Interviewer: The target is a DUF3617 family protein from Novosphingobium: MFFPLFLALAAPAAEVVPEDRMRLEGRCTYNQEVLKHRDDTVLAQCDAVALDDRENDTASIAFDLRSWDVTMLRFQGKMTGPDTMTVRQLTLRNGTRDEATGSCRIFRVEGRVSVVSCLATIRGRAYAANIDVSHNQN

The starting nanobody, numbered sequentially like the target, is: QVQLVESGGGLVQSGDSLRLSCTASGRTIDNFRMGWYRQAPGKRRELVADIIKSYFIMYADSVKGRFTISRDNTKDTVYLQMNSLKPEDTAVYYCNADDLKTGVNYWGKGTQVTVSS

A model of the two together, with the target as the first chain:
Amino acid sequence: MFFPLFLALAAPAAEVVPEDRMRLEGRCTYNQEVLKHRDDTVLAQCDAVALDDRENDTASIAFDLRSWDVTMLRFQGKMTGPDTMTVRQLTLRNGTRDEATGSCRIFRVEGRVSVVSCLATIRGRAYAANIDVSHNQN
Amino acid sequence: QVQLVESGGGLVQSGDSLRLSCTASGRTIDNFRMGWYRQAPGKRRELVADIIKSYFIMYADSVKGRFTISRDNTKDTVYLQMNSLKPEDTAVYYCNADDLKTGVNYWGKGTQVTVSS
């Protein structure tokens, strides 16, 4: 269960209270076939992913570039299967949030997350993130 | 209303190949994220491969280099070519379709793959 810390501890009356979330480190990677589509698909750079599967049926998968302290893409929607999220909303690096359609899937090896793969579109433009998780690499 | 029908399973020997097919009826699959899952007896169902559009393809690490997913939207069919099969690949294989516009998810009934030594 995950909850991204969102914002503005400086907000006057409200604190953002983070809930449990899983944050995994890795590297966004794309095979050559995917790279051929960079003219019509935005491929995010990333070195971390935050999974937030709240029990109120809201789920969020955010791809971060920690060296720049920025969320590159945040996919939000609902879990519709055991490792599948249907995307309804996408937040871009500049904070723009818009209705989107797409899907995220979580690959596991022996129960541990090994890949998180998302793609969604806003008005015909595709945005993708694929992180290979560097879990316990030593 | 979408129905998914898998075919191509069977009993084979280690090292053999099989090609699974999953054909959709009721709607075209152009706007679907398609995937193959498998479940061995006593184990959790796991994602094997998926494909969005014709090019955004992912595989589980255990099958990379041996399995290939592809789709033919003119036949509303997705394929899983399985090469160099191992006894560990023995499972019921399920086709899954996720309608990207509506969020509705569809499952096939599965096809058995059994790989003997």

Designer: Every structure and outcome here is predicted, and none is measured.

Interviewer: Binder Lys101, in CDR3, only grazes target Arg88. Does Lys101Leu make the association less stable?

Designer: No, the predicted association becomes far more stable, and this mutant is now the incumbent. Leucine just brushes target Thr101, and binder Arg33 and Asn96 lose hydrogen bonds, so the contacts don't explain the gain. Removing a positive charge near target Arg88 may help.

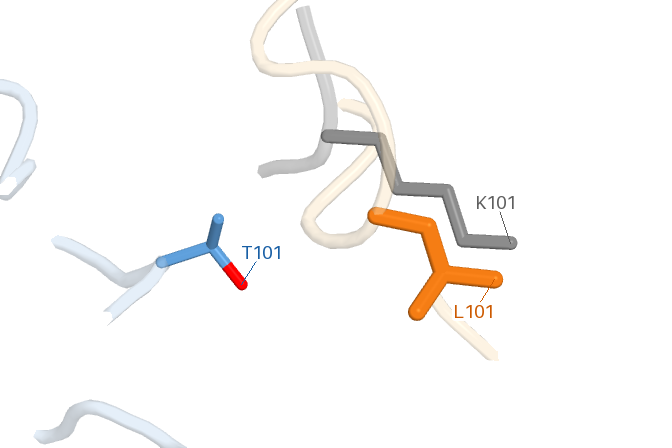
Lys101Leu beside target Thr101, with the old side chain gray, the new one orange and target residues blue. Here and below, any dashes link polar atoms that lie close in one sampled model; only those that persist from model to model count as bonds in the text.

Interviewer: Binder Asp50, in CDR2, lies against target Arg105 and forms a salt bridge with it. What's the binding outcome of Asp50His?

Designer: A large predicted reduction. The mutant has no reliable placement on the target, probably because a mostly neutral histidine cannot replace the salt bridge.

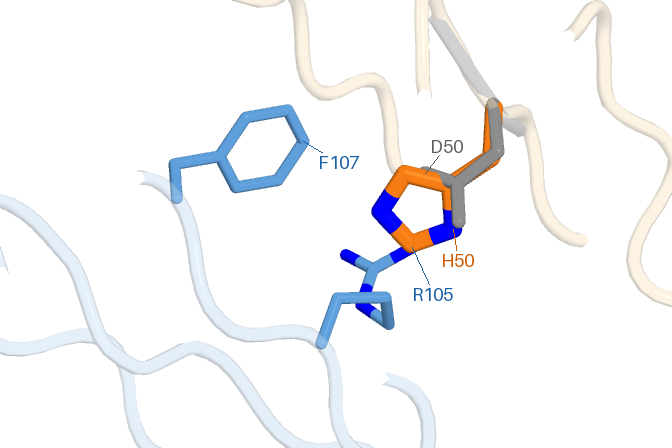
Asp50His laid onto the incumbent's pose, with target Arg105 and Phe107.

Interviewer: Tyr55 in CDR2 rests on target Val34 and His37 and hydrogen-bonds to Thr41. Will the target be bound less tightly after Tyr55Ile?

Designer: Yes, far less tightly in the prediction. No convincing complex emerges. Isoleucine may be too short to cover that helical patch, and it lacks the hydroxyl.

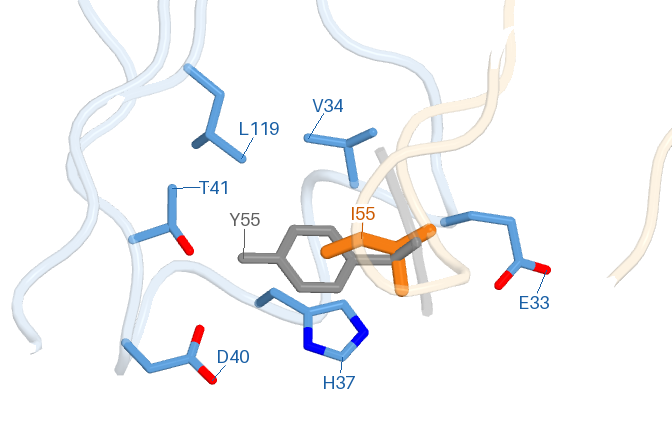
Tyr55Ile with target Val34, His37 and Thr41.

Interviewer: Asp50Glu lengthens the binder's salt-bridge partner for target Arg105. Keep or toss, binding-wise?

Designer: Toss; predicted binding worsens sharply, and the binding geometry becomes uncertain. The charge is preserved, so the site seems to need aspartate's shorter reach too.

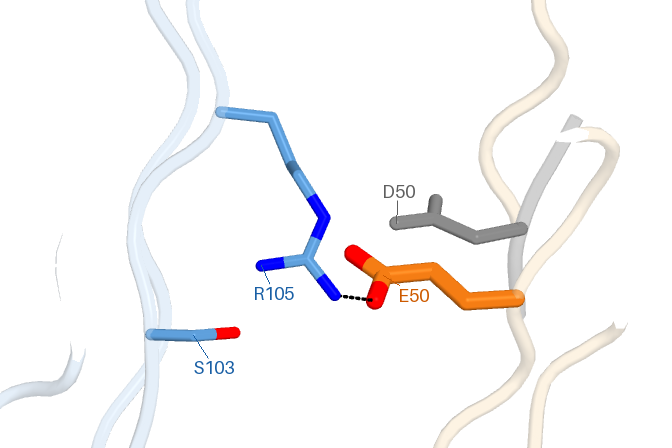
Asp50Glu with target Ser103 and Arg105.

Interviewer: Binder Leu101 hardly meets target Thr101. Before I put Leu101Trp on the order sheet, does it hurt binding?

Designer: No, it's predicted to be essentially neutral, so leucine stays. Tryptophan also only skims Thr101, suggesting that extra bulk finds little to cover.

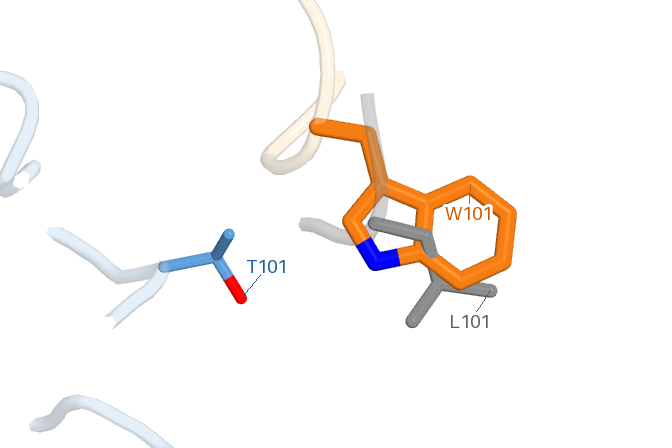
Leu101Trp beside target Thr101.

Interviewer: Back to binder Tyr55, against target Val34, His37 and Thr41. Does Tyr55Trp make the association less stable?

Designer: No, the modelled association becomes more stable, giving a new incumbent. Tryptophan gives up the hydrogen bond but spreads across target Glu33, Val34, His37, Thr41 and Leu119. Its broader ring probably more than repays that loss. Elsewhere, binder Asn105 comes to rest on target Thr80.

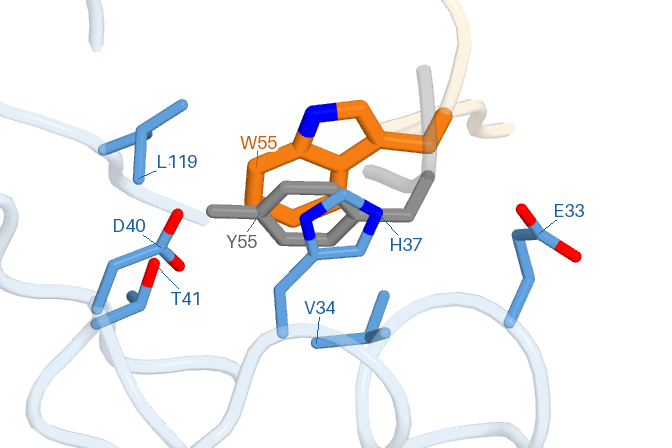
Tyr55Trp with target Glu33, Val34, His37, Thr41 and Leu119.

Interviewer: Ile52 in CDR2 presses against target Arg105 and Leu119. What happens to binding with Ile52Thr?

Designer: A steep predicted drop, with no dependable bound arrangement. Smaller and more polar, threonine is probably a poor match for the leucine and the arginine's hydrocarbon stem.

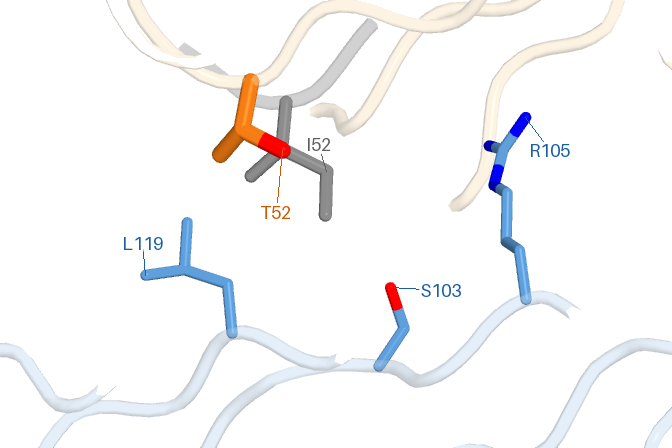
Ile52Thr with target Ser103, Arg105 and Leu119.

Interviewer: Binder Trp55 covers the target patch around Val34 and His37. Will the target be held less tightly after Trp55Gly?

Designer: Yes, it's expected to be held far less tightly. The binder cannot be placed with confidence. Glycine removes the side chain and may loosen the loop, and together with the isoleucine result this points to a need for an aromatic ring.

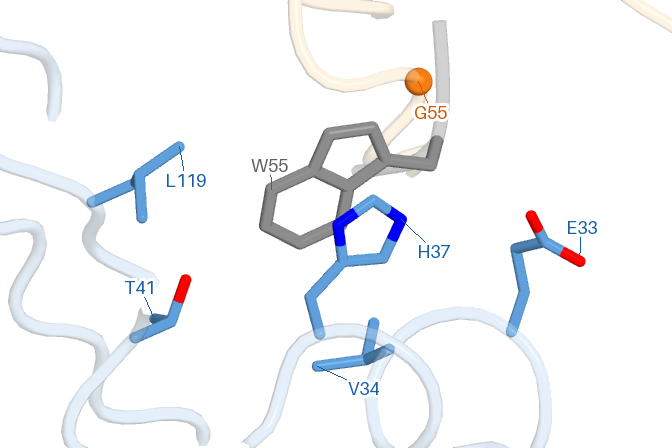
Trp55Gly laid onto the incumbent's pose, with target Val34, His37 and Leu119.

Interviewer: Leu100 in CDR3 sits on target Gly102, and its backbone hydrogen-bonds to target Arg88. Leu100Ile: keep or toss?

Designer: Either. Predicted binding is about the same, and the incumbent stays. Isoleucine retains both contacts, although binder Asp61 leaves target Val109. A similarly sized hydrophobic residue apparently serves equally well.

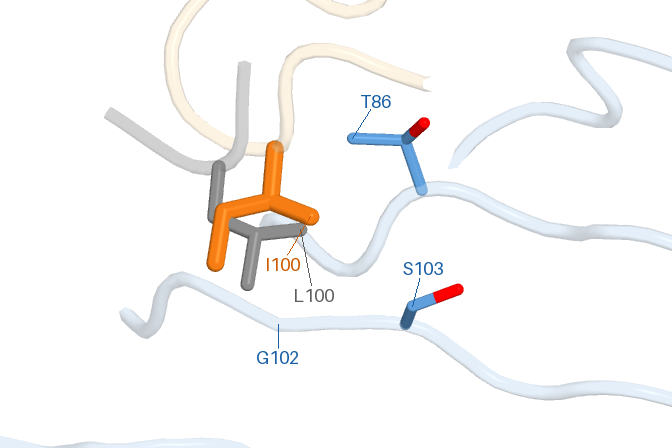
Leu100Ile with target Thr86, Gly102 and Ser103.

Interviewer: Leu100Asn replaces that same leucine over target Gly102. Before I order it, does it hurt binding?

Designer: Yes, predicted binding suffers badly. Asparagine still meets Gly102, but the backbone bond to target Arg88 passes to binder Leu101. Other contacts rearrange, with binder Asp50 and Ile52 no longer lying against target Arg105. Covering a polar amide may cost more than the new contacts return.

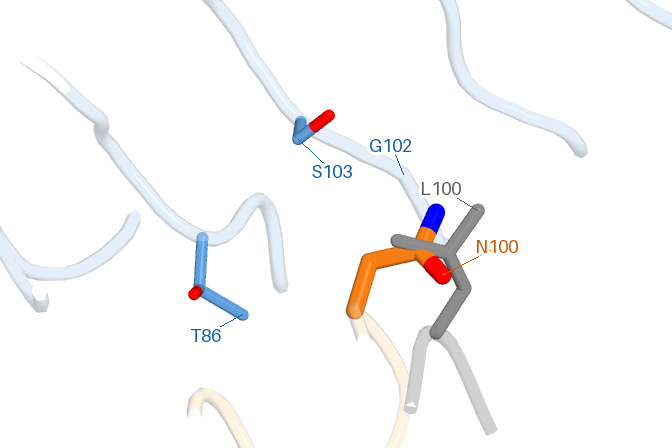
Leu100Asn with target Thr86, Gly102 and Ser103.

Interviewer: In the incumbent, Leu101 only brushes target Arg88. Does Leu101Asp destabilize the association?

Designer: No, computed stability is about the same, so leucine remains. Aspartate also grazes Arg88, without a salt bridge, while the backbone of binder Phe56 gains a hydrogen bond to target Arg105. Since leucine, tryptophan and aspartate fare alike, the earlier gain probably comes from losing lysine.

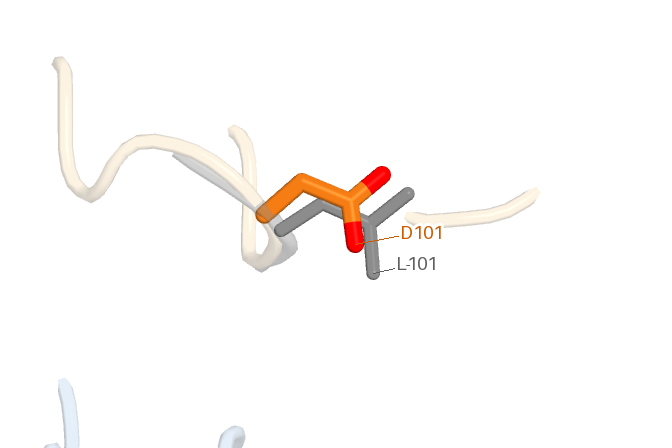
Leu101Asp, with no target residue near enough to draw.

Interviewer: Binder Leu100 again, touching target Gly102 and bonded through its backbone to Arg88. What's the binding outcome of Leu100His?

Designer: A large reduction is predicted. Histidine meets target Thr101 and Gly102 but loses the Arg88 bond. Packing is lost elsewhere too, although binder Arg33 gains hydrogen bonds. As with asparagine, polarity seems ill suited here.

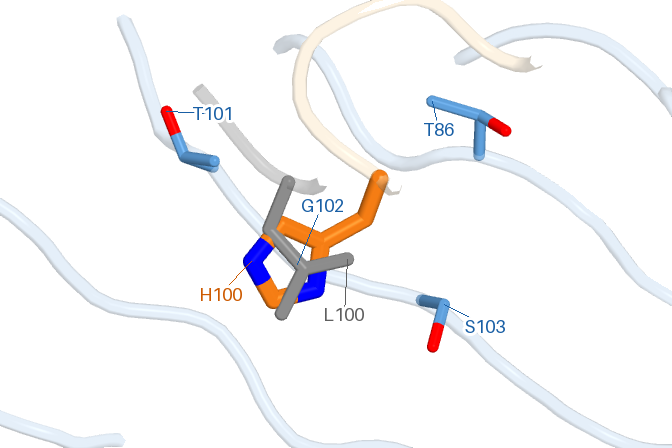
Leu100His with target Thr86, Thr101, Gly102 and Ser103.

Interviewer: Arg33 in CDR1 now leans on target Thr84. Will the target be bound less tightly after Arg33Ser?

Designer: Yes, less tightly, as modelled. Serine hydrogen-bonds to target Arg105, while binder Ile52 shifts from that arginine to target Ser103. The long binder side chain may help support the surrounding packing.

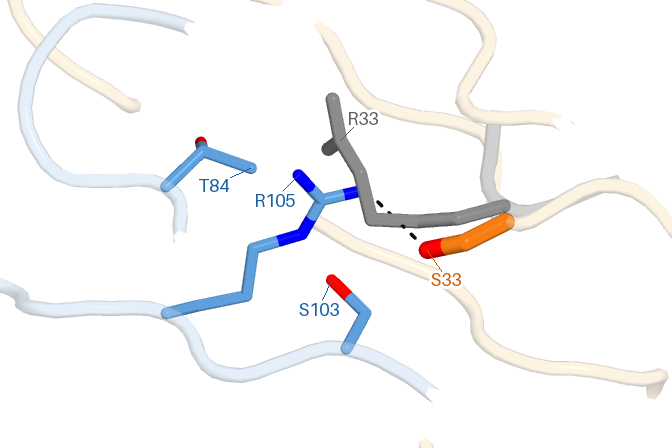
Arg33Ser with target Thr84, Ser103 and Arg105.

Interviewer: Arg33Leu replaces the same binder arginine beside target Thr84. Keep or toss?

Designer: Toss; computed binding is much worse, and no trustworthy complex results. With serine also falling short, this position may need both length and a polar tip.

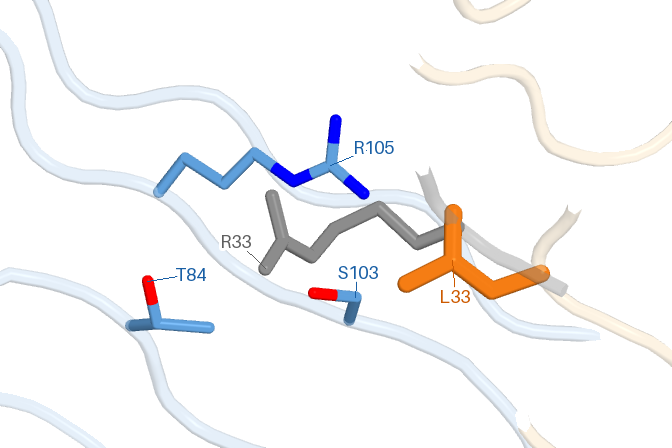
Arg33Leu with target Thr84, Ser103 and Arg105.

Interviewer: The binder's Asn105, in CDR3, rests on target Thr80. Before Asn105Asp goes on the order sheet, does it hurt binding?

Designer: Yes, binding is expected to suffer. Aspartate scarcely reaches Thr80. The shapes are similar, so the charged group may prefer water to this surface.

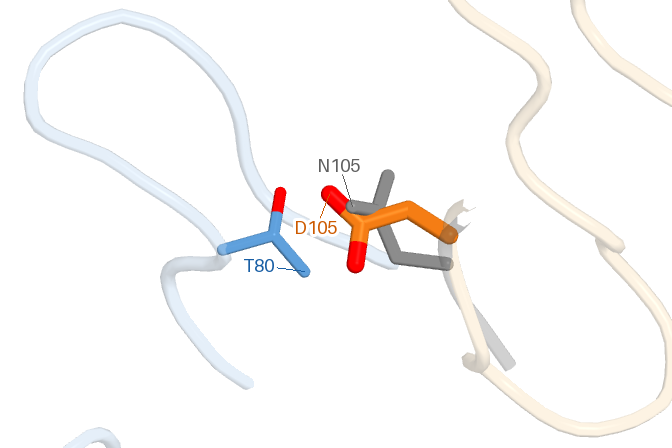
Asn105Asp beside target Thr80.

Interviewer: Met58 in CDR2 lies across target Arg105, Phe107, Val115 and Ser117. Does Met58Thr make the association less stable?

Designer: No, it becomes more stable in the prediction, and this mutant takes over as incumbent. Threonine stays against Phe107 and Ser117 and hydrogen-bonds to Arg105 and Ser117, so its methyl and hydroxyl seem to suit these partly polar strands. Binder Lys64 also gains a salt bridge to target Asp132, and binder Leu101 a backbone bond to target Arg88, though packing against target Thr80 and Val109 is lost.

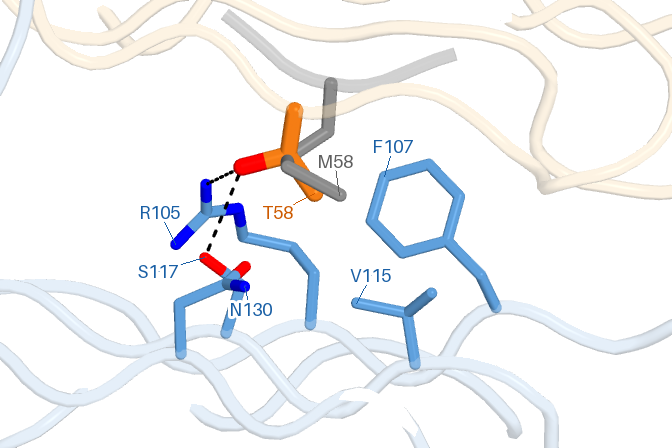
Met58Thr with target Arg105, Phe107, Val115 and Ser117.

Interviewer: Next door, binder Ile57 hydrogen-bonds through its backbone to target Asn31. What does Ile57Ala do to binding?

Designer: No meaningful shift is predicted, so isoleucine stays. Alanine makes only glancing contact with Asn31. New hydrogen bonds from binder Arg33 to target Ser103 and Ser117 may offset the contacts lost here and elsewhere.

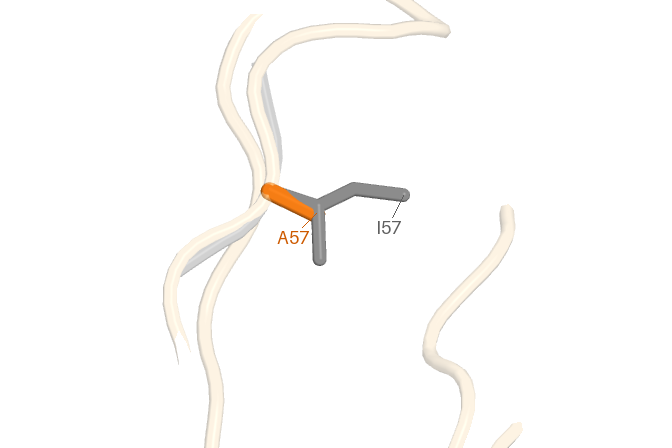
Ile57Ala, with no target residue near enough to draw.

Interviewer: Which design comes out best overall?

Designer: Tyr55Trp/Met58Thr/Lys101Leu, predicted to bind far better than the start: QVQLVESGGGLVQSGDSLRLSCTASGRTIDNFRMGWYRQAPGKRRELVADIIKSWFITYADSVKGRFTISRDNTKDTVYLQMNSLKPEDTAVYYCNADDLLTGVNYWGKGTQVTVSS

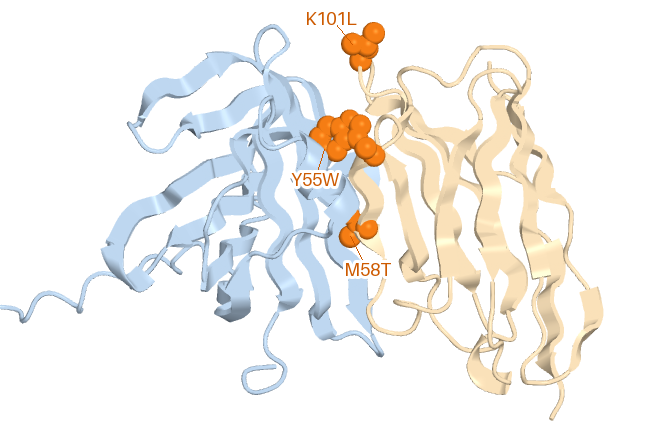
The final complex, target pale blue and binder pale orange, with the Tyr55Trp/Met58Thr/Lys101Leu side chains as orange spheres.

Interviewer: What does this target want from a binder?

Designer: The predictions favor an interface carried largely by CDR2. Around target Arg105, they favor a short acid at binder position 50, hydrophobic isoleucine at 52 and hydrogen-bonding threonine at 58. The target patch at Val34 and His37 calls for a broad aromatic at binder position 55, preferably tryptophan, with Phe56 alongside.

Elsewhere on the binder, they favor arginine at 33, leucine or isoleucine at 100, and neutral asparagine over aspartate at 105. Position 57 tolerates alanine, and 101 accepts quite different replacements for lysine. They argue against keeping that lysine, lengthening or neutralizing Asp50, removing the ring at 55, shortening Arg33, or putting polar side chains at 52 or 100.